The target is a WXG100 family type VII secretion target from Paenibacillus.

Target sequence: MPSSSDIQKKAINADSVSYDIRRESGTCASSVADSKTWWQGEAGNTLRDEYKMINQEITSMTGKLGSLKTNLYTLASKVSEADLARQQRAAELSSPKRSISMRY

Starting binder: MDKPEKILFKIFSILNDLREALDGAEEFLEEIREYLEEAEEEEDEEDEEFEKAFEELEELEKELEKVEEKYEKSQKLKYVILFEEYMKEKR

Predicted complex (target, then binder):
Amino acid sequence: MPSSSDIQKKAINADSVSYDIRRESGTCASSVADSKTWWQGEAGNTLRDEYKMINQEITSMTGKLGSLKTNLYTLASKVSEADLARQQRAAELSSPKRSISMRY
Amino acid sequence: MDKPEKILFKIFSILNDLREALDGAEEFLEEIREYLEEAEEEEDEEDEEFEKAFEELEELEKELEKVEEKYEKSQKLKYVILFEEYMKEKR
């Protein structure tokens, strides 16, 4: 079942996904821009303009992926804190730390 | 300067690599949604942080869909691919 550690792994995977997309998008943007040296005219200009708009959406998406990663880390911390609190409460109920009554 | 067909091969290959990275992102978001749903059920408590995570996930899924729609509907990207196939036939 999902755990704090599993959520953290998914947050780390978000970094890997974002990096892959940014790397491929940047490489594609450079190659599309370089096509202006040999593919001139309306069709080539349109390709380059269309890709610029796609790249802007990719930038927005990868930014939101970074926000998701941050929220997943926060969620993992909250889950870990809740689990610790439950464990401490259970330990208090099963282990009577109040031994003063034993002295009497 | 390299011949146009070599440069088009590069663009086609890189567009395919970008497509594969976008597919990977889609699979990742599906995995995240599944894990969040299981984690929320196991907690038995409604938590504001789970709600925030689901909202961020939903927005991200919409942004990815926009990117994929623009990528797939671009006729210019399809023309680059078709031109690549045409240049292969001239060999």

All structures and binding effects described here are computed predictions, not measurements.

## Mutant 1

Would L29E and S74A hurt how the starting binder sticks to the target? No, they are predicted to help. In binder helix 1, L29 only grazes target L68, and glutamate makes no steady contact. In helix 2, S74 has no steady partner, while alanine brushes target L47 and I54, a greasy spot that may suit a methyl better than a hydroxyl. The pose also shifts, so neither edit can take sole credit. This mutant becomes the template, the best design so far and the base for further edits.

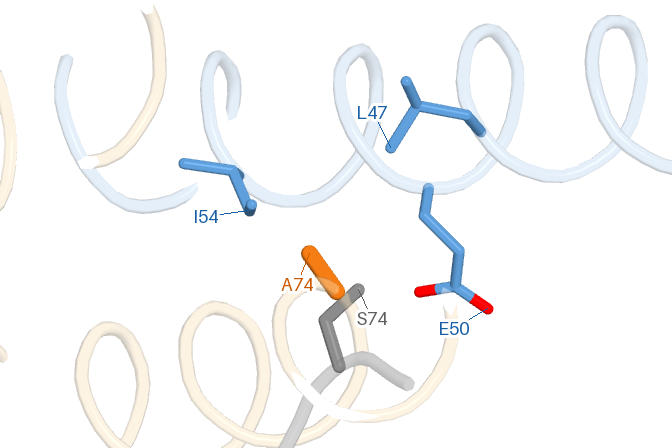
S74A beside target L47, E50 and I54, with the old side chain gray, the new one orange and target residues blue. Dashes in these pictures mark polar contacts in a single prediction; the description keeps to bonds found in a majority of the models.

## Mutant 2

How do I14K and E63W rate as changes to binding? Harmful, most likely, so the template stays. In helix 1, I14 rests on target C28 and S31; lysine trades S31 for T27. In helix 2, tryptophan removes E63's like-charge pairing with target E57 but loses its hydrogen bond to target S60. That loss, or the added bulk, may be the cost.

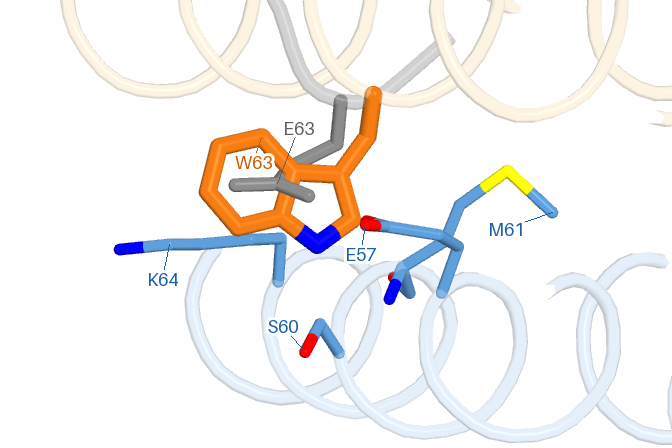
E63W with target E57, S60, M61 and K64.

## Mutant 3

Is binding diminished in the E59D, Y71D variant? Yes, greatly, by prediction, and both helix 2 edits are dropped. E59 lies against target K64, whereas the shorter aspartate has no steady contact. Y71 grazes target I54, and aspartate loses that touch as the pose shifts. A charge near hydrophobic I54 may be unwelcome, though such light contacts hardly explain so large a fall.

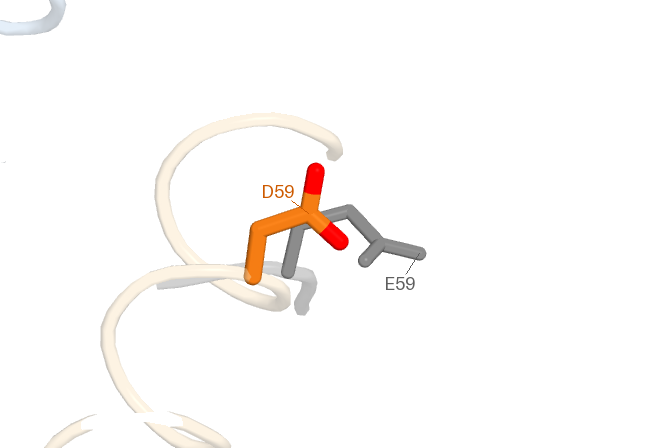
E59D, with the old binder laid onto the new pose and no target residue near enough to draw.

## Mutant 4

Would E49I and L57I, both in helix 2, hurt binding? Yes, they are predicted to, and neither is kept. E49 hydrogen-bonds to target N71 and lies along T74, L75 and K78; isoleucine retains only K78 and cannot complement its charge. L57 contacts target L68, but isoleucine, which branches nearer the backbone, does not. The pose shifts too.

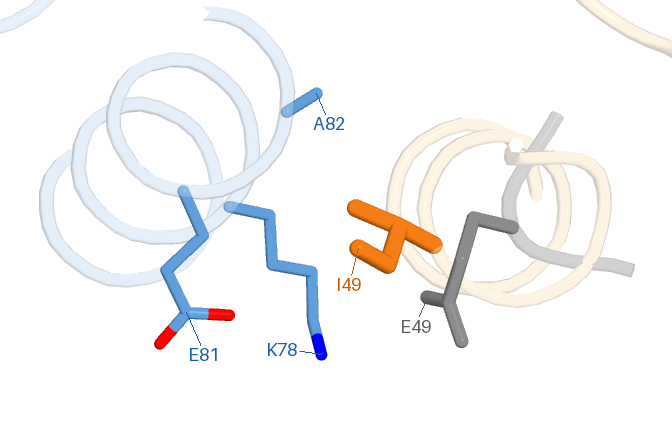
E49I near target K78, E81 and A82, with the old binder laid onto the new pose.

## Mutant 5

How do I11T and L36F, both in helix 1, rate? Harmful, most likely, so the template stands. I11 nestles against target W39 and L47, while the smaller, more polar threonine holds no steady contact. L36 meets target L72, but phenylalanine only skims L75. The pose shifts, and losing hydrophobic packing at either site could be responsible.

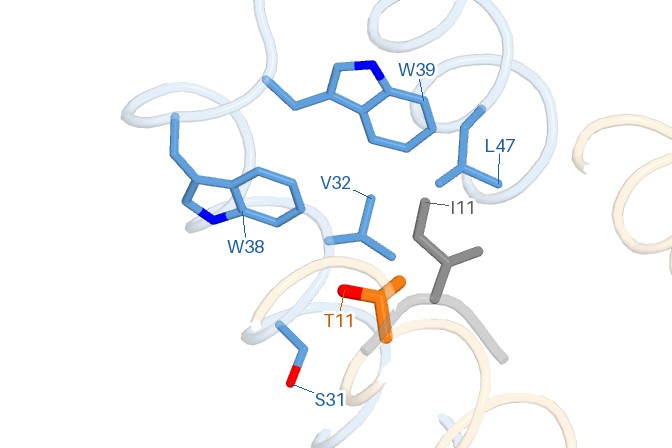
I11T among target S31, V32, W38, W39 and L47.

## Mutant 6

Is binding diminished in the A21G, E48A variant? Yes, the predicted loss is large, and both edits are discarded. In helix 1, A21 sits against target I21 and E24; glycine merely grazes V17, and the binder adopts a different pose. Position 48, in helix 2, has no steady contact either way. Glycine is the likelier culprit, since it removes a packing methyl and tends to loosen helices, but it is not tested alone.

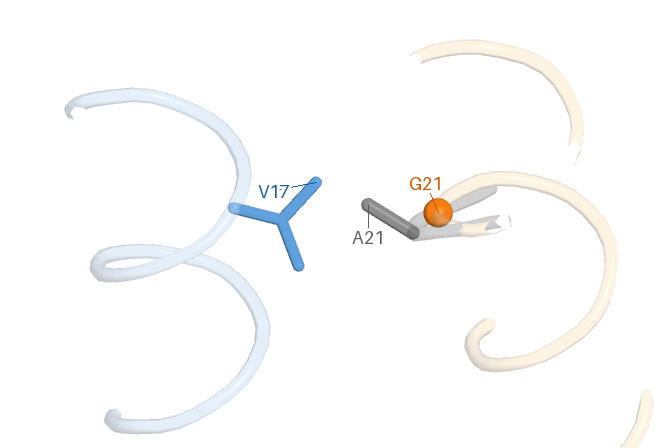
A21G near target V17, with the old binder laid onto the new pose.

## Mutant 7

Would E49H and E56D, both in helix 2, hurt binding? Yes, that is the prediction, so the template is unchanged. Histidine keeps only target K78, giving up E49's contacts with N71, T74 and L75. Aspartate at 56 keeps target L68 and exchanges S67 for a hydrogen bond to N71. Since isoleucine at 49 sheds the same contacts, glutamate's reach and charge may matter there.

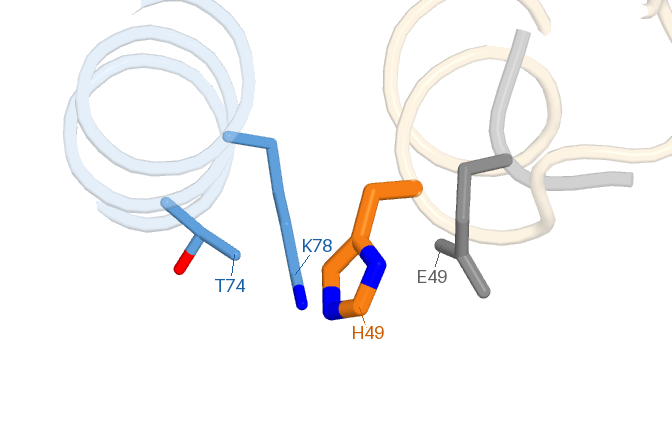
E49H near target T74 and K78, with the old binder laid onto the new pose.

## Mutant 8

How do K10A, L57F, E63D and Y71L rate together? Harmful, most likely, and none is kept. In helix 1, alanine loses the contact that binder K10 makes with target W38. In helix 2, phenylalanine at 57 only grazes target L68, which leucine meets more firmly, and position 71 stays in light touch with target I54. Aspartate at 63 keeps the hydrogen bond to target S60 and gains a salt bridge to K64, yet remains near acidic E57. The lost packing may outweigh that new bridge.

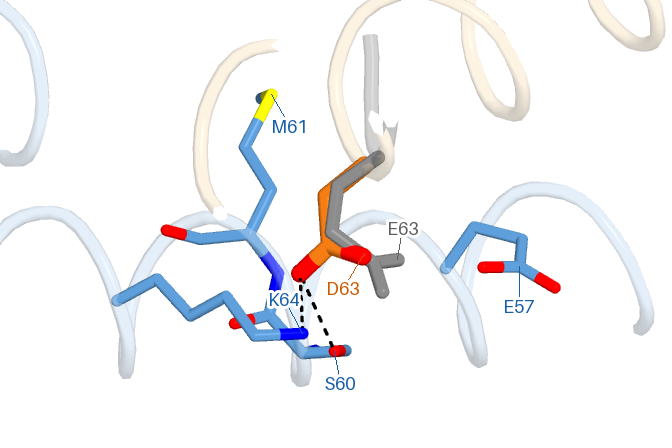
E63D with target E57, S60, M61 and K64.

## Mutant 9

Is binding diminished in the I7K, I14S variant? No, it is predicted to be enhanced, and this pair of helix 1 edits enters the template. Lysine at 7 keeps target W38 but lets go of W39; serine at 14 keeps target C28 but not S31. Meanwhile binder L8 gains target W38, and binder L15 gains C28 and Y51. The helix may settle better, although L15 makes the same gains in mutant 2, so the contacts explain the improvement only partly.

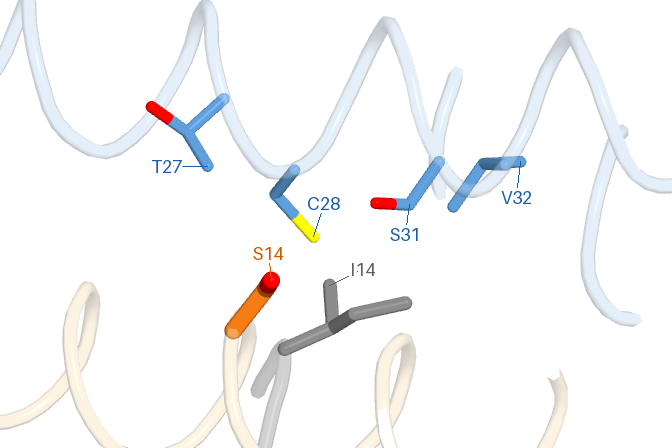
I14S beside target T27, C28, S31 and V32.

## Mutant 10

Would K7R and S14N, both in helix 1, hurt binding? No, they likely have no real effect, and the template stays. Arginine lies on target W38 as lysine does; both are long, positive side chains suited to an aromatic ring. Asparagine keeps target C28 and adds T27 and a hydrogen bond to S31, with no predicted net gain.

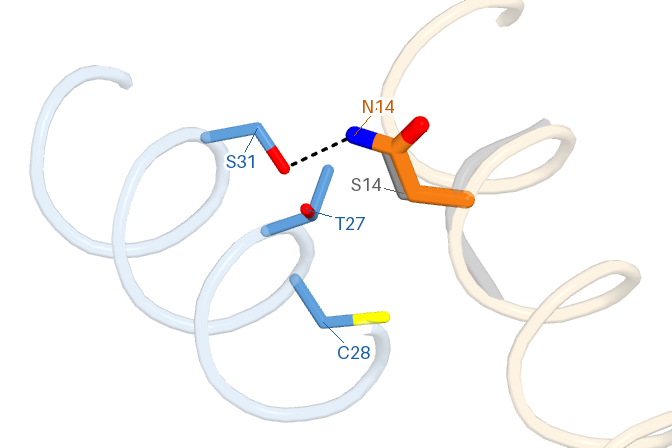
S14N beside target T27, C28 and S31.

## Mutant 11

How do L18E, A39I, E42D and K73N rate together? Neutral, most likely, so none is adopted. In helix 1, L18 contacts target E24, S25 and I58; glutamate keeps the latter two, reaches C28 and hydrogen-bonds to S25 and Y51. Position 39 stays on target P2, while aspartate at 42 loses glutamate's hydrogen bond to the target M1 backbone. In helix 2, asparagine forfeits K73's salt bridge to target E50. Gains and losses may cancel.

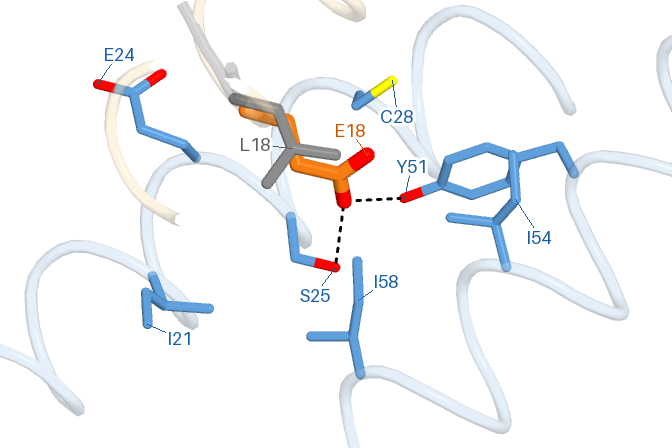
L18E among target I21, E24, S25, C28, Y51, I54 and I58.

## Mutant 12

Is binding diminished in the E63Q, L64Y variant? No, it is predicted to be about the same, and neither helix 2 edit is carried forward. Glutamine keeps the hydrogen bond to target S60 and replaces the like-charge pairing with target E57 with hydrogen bonds. Tyrosine rests on target M61 as leucine does. The tidier chemistry at 63 brings no evident reward.

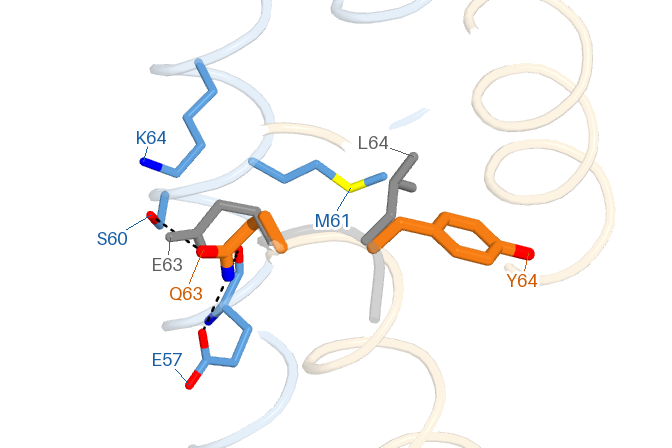
E63Q and L64Y with target E57, S60, M61 and K64.

## Mutant 13

Would L8A, Y35T, A53L and K90V hurt binding? No, they should help, by prediction, and all four join the template. In helix 1, alanine at 8 keeps target W38 but leaves W39, which binder F12 now contacts. Y35 lies on target D6, I7 and K10; threonine meets P2 and K10, hydrogen-bonding to the latter. In helix 2, A53 only brushes target L68 and N71, whereas leucine fits against N71, L72 and L75. Position 90 has no steady contact either way. Filling that leucine-rich patch is a plausible benefit, but no edit is isolated.

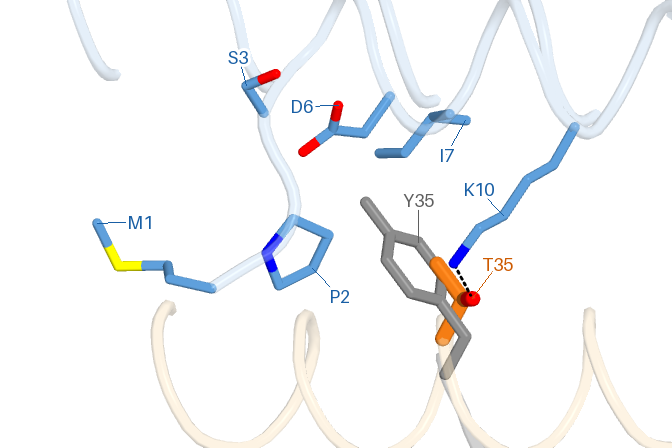
Y35T with target M1, P2, S3, D6, I7 and K10.

## Mutant 14

How do E63Q and E85N, both in helix 2, rate? Neutral, most likely, leaving the template as it is. Glutamine again keeps the hydrogen bond to target S60 and removes the like charge near E57, but here loses contact with K64. Position 85 has no steady partner before or after. Negative charge at 63 seems neither necessary nor costly.

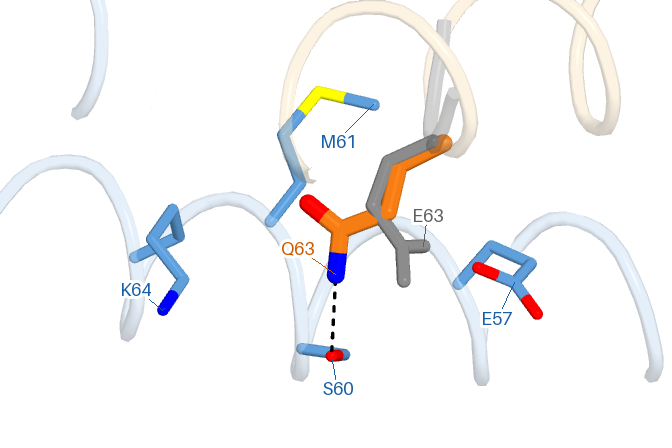
E63Q with target E57, S60, M61 and K64.

## Mutant 15

Is binding diminished in the E42I, E85N variant? No, it is predicted to be undiminished, though no better, so the edits are set aside. In helix 1, isoleucine touches target M1 just as glutamate does, and position 85 in helix 2 stays clear of the target. The target's N-terminal tip appears indifferent to this change in chemistry.

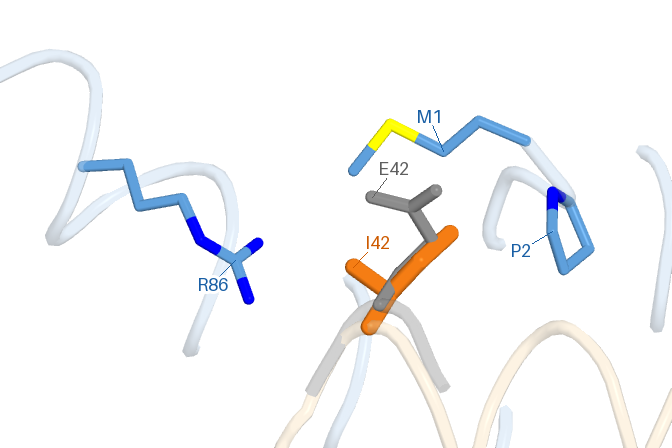
E42I near target M1, P2 and R86.

## Mutant 16

Would I11L and E85N hurt binding? No, there is likely no real effect, and the template holds. In helix 1, leucine keeps I11's contacts with target S31, V32, W38 and L47 and adds W39. Position 85, in helix 2, again makes no steady contact. Set beside the threonine in mutant 5, this suggests that position 11 needs hydrophobic bulk more than an exact shape.

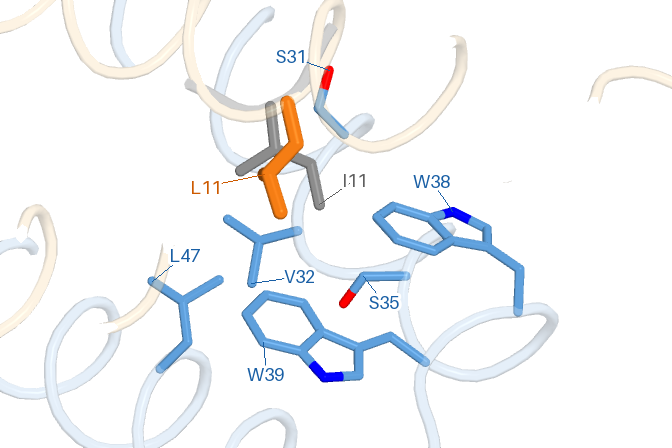
I11L among target S31, V32, S35, W38, W39 and L47.

## Mutant 17

How do A39E and Y86L rate? Neutral, most likely, and neither is kept. In helix 1, A39 skims target P2, while the longer glutamate reaches target I7; nearby, binder T35 and E42 lose their contacts with target P2 and M1. Position 86, in helix 2, has no steady partner in either form. These edge contacts appear interchangeable.

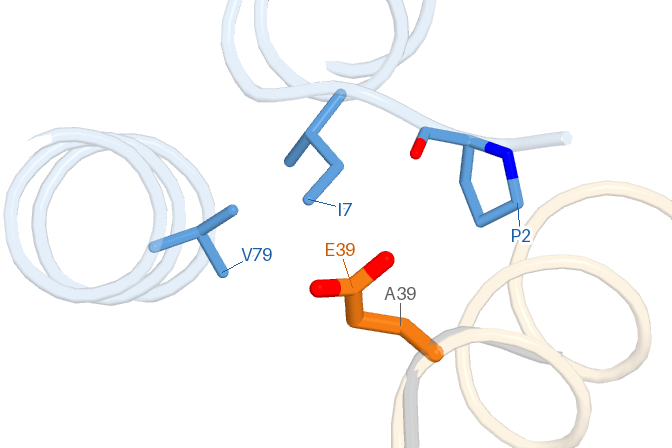
A39E near target P2, I7 and V79.

## What this target wants from a binder

The best design overall is mutant 13, which carries I7K, L8A, I14S, L29E, Y35T, A53L, S74A and K90V. It is predicted to bind far better than the starting binder, with a confidently modelled interface.

Final binder: MDKPEKKAFKIFSSLNDLREALDGAEEFEEEIRETLEEAEEEEDEEDEEFEKLFEELEELEKELEKVEEKYEKAQKLKYVILFEEYMKEVR

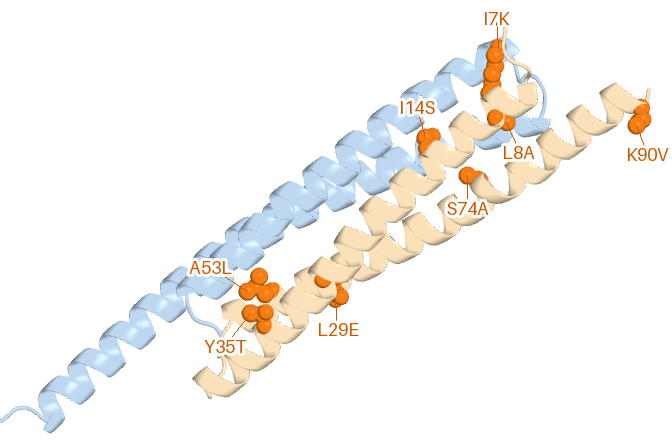
The final complex, with the target pale blue, the binder pale orange and side chains that differ from the start as orange spheres.

The predictions favor two helices laying hydrophobic side chains along the target, though lessons about single positions are inferences from grouped edits. In binder helix 1, they favor isoleucine or leucine at 11 against target V32, W38 and L47, lysine or arginine at 7 on target W38, serine or asparagine at 14 by target C28, and alanine at 21 against target I21. Binder F12, L15 and F28, never edited, add further packing.

In helix 2, they favor leucines at 53 and 57 against target L68, L72 and L75, and glutamates at 49 and 59 beside target K78 and K64. Position 63 takes glutamate or glutamine, hydrogen-bonded to target S60. Binder positions 39, 42 and 85 look tolerant.

Changes to avoid, each seen in a mutant predicted to bind worse, include glycine at 21, aspartate at 59 or 71, threonine at 11, isoleucine or histidine at 49, isoleucine or phenylalanine at 57, lysine at 14 and tryptophan at 63. An added hydrogen bond or salt bridge is no guarantee of better predicted binding.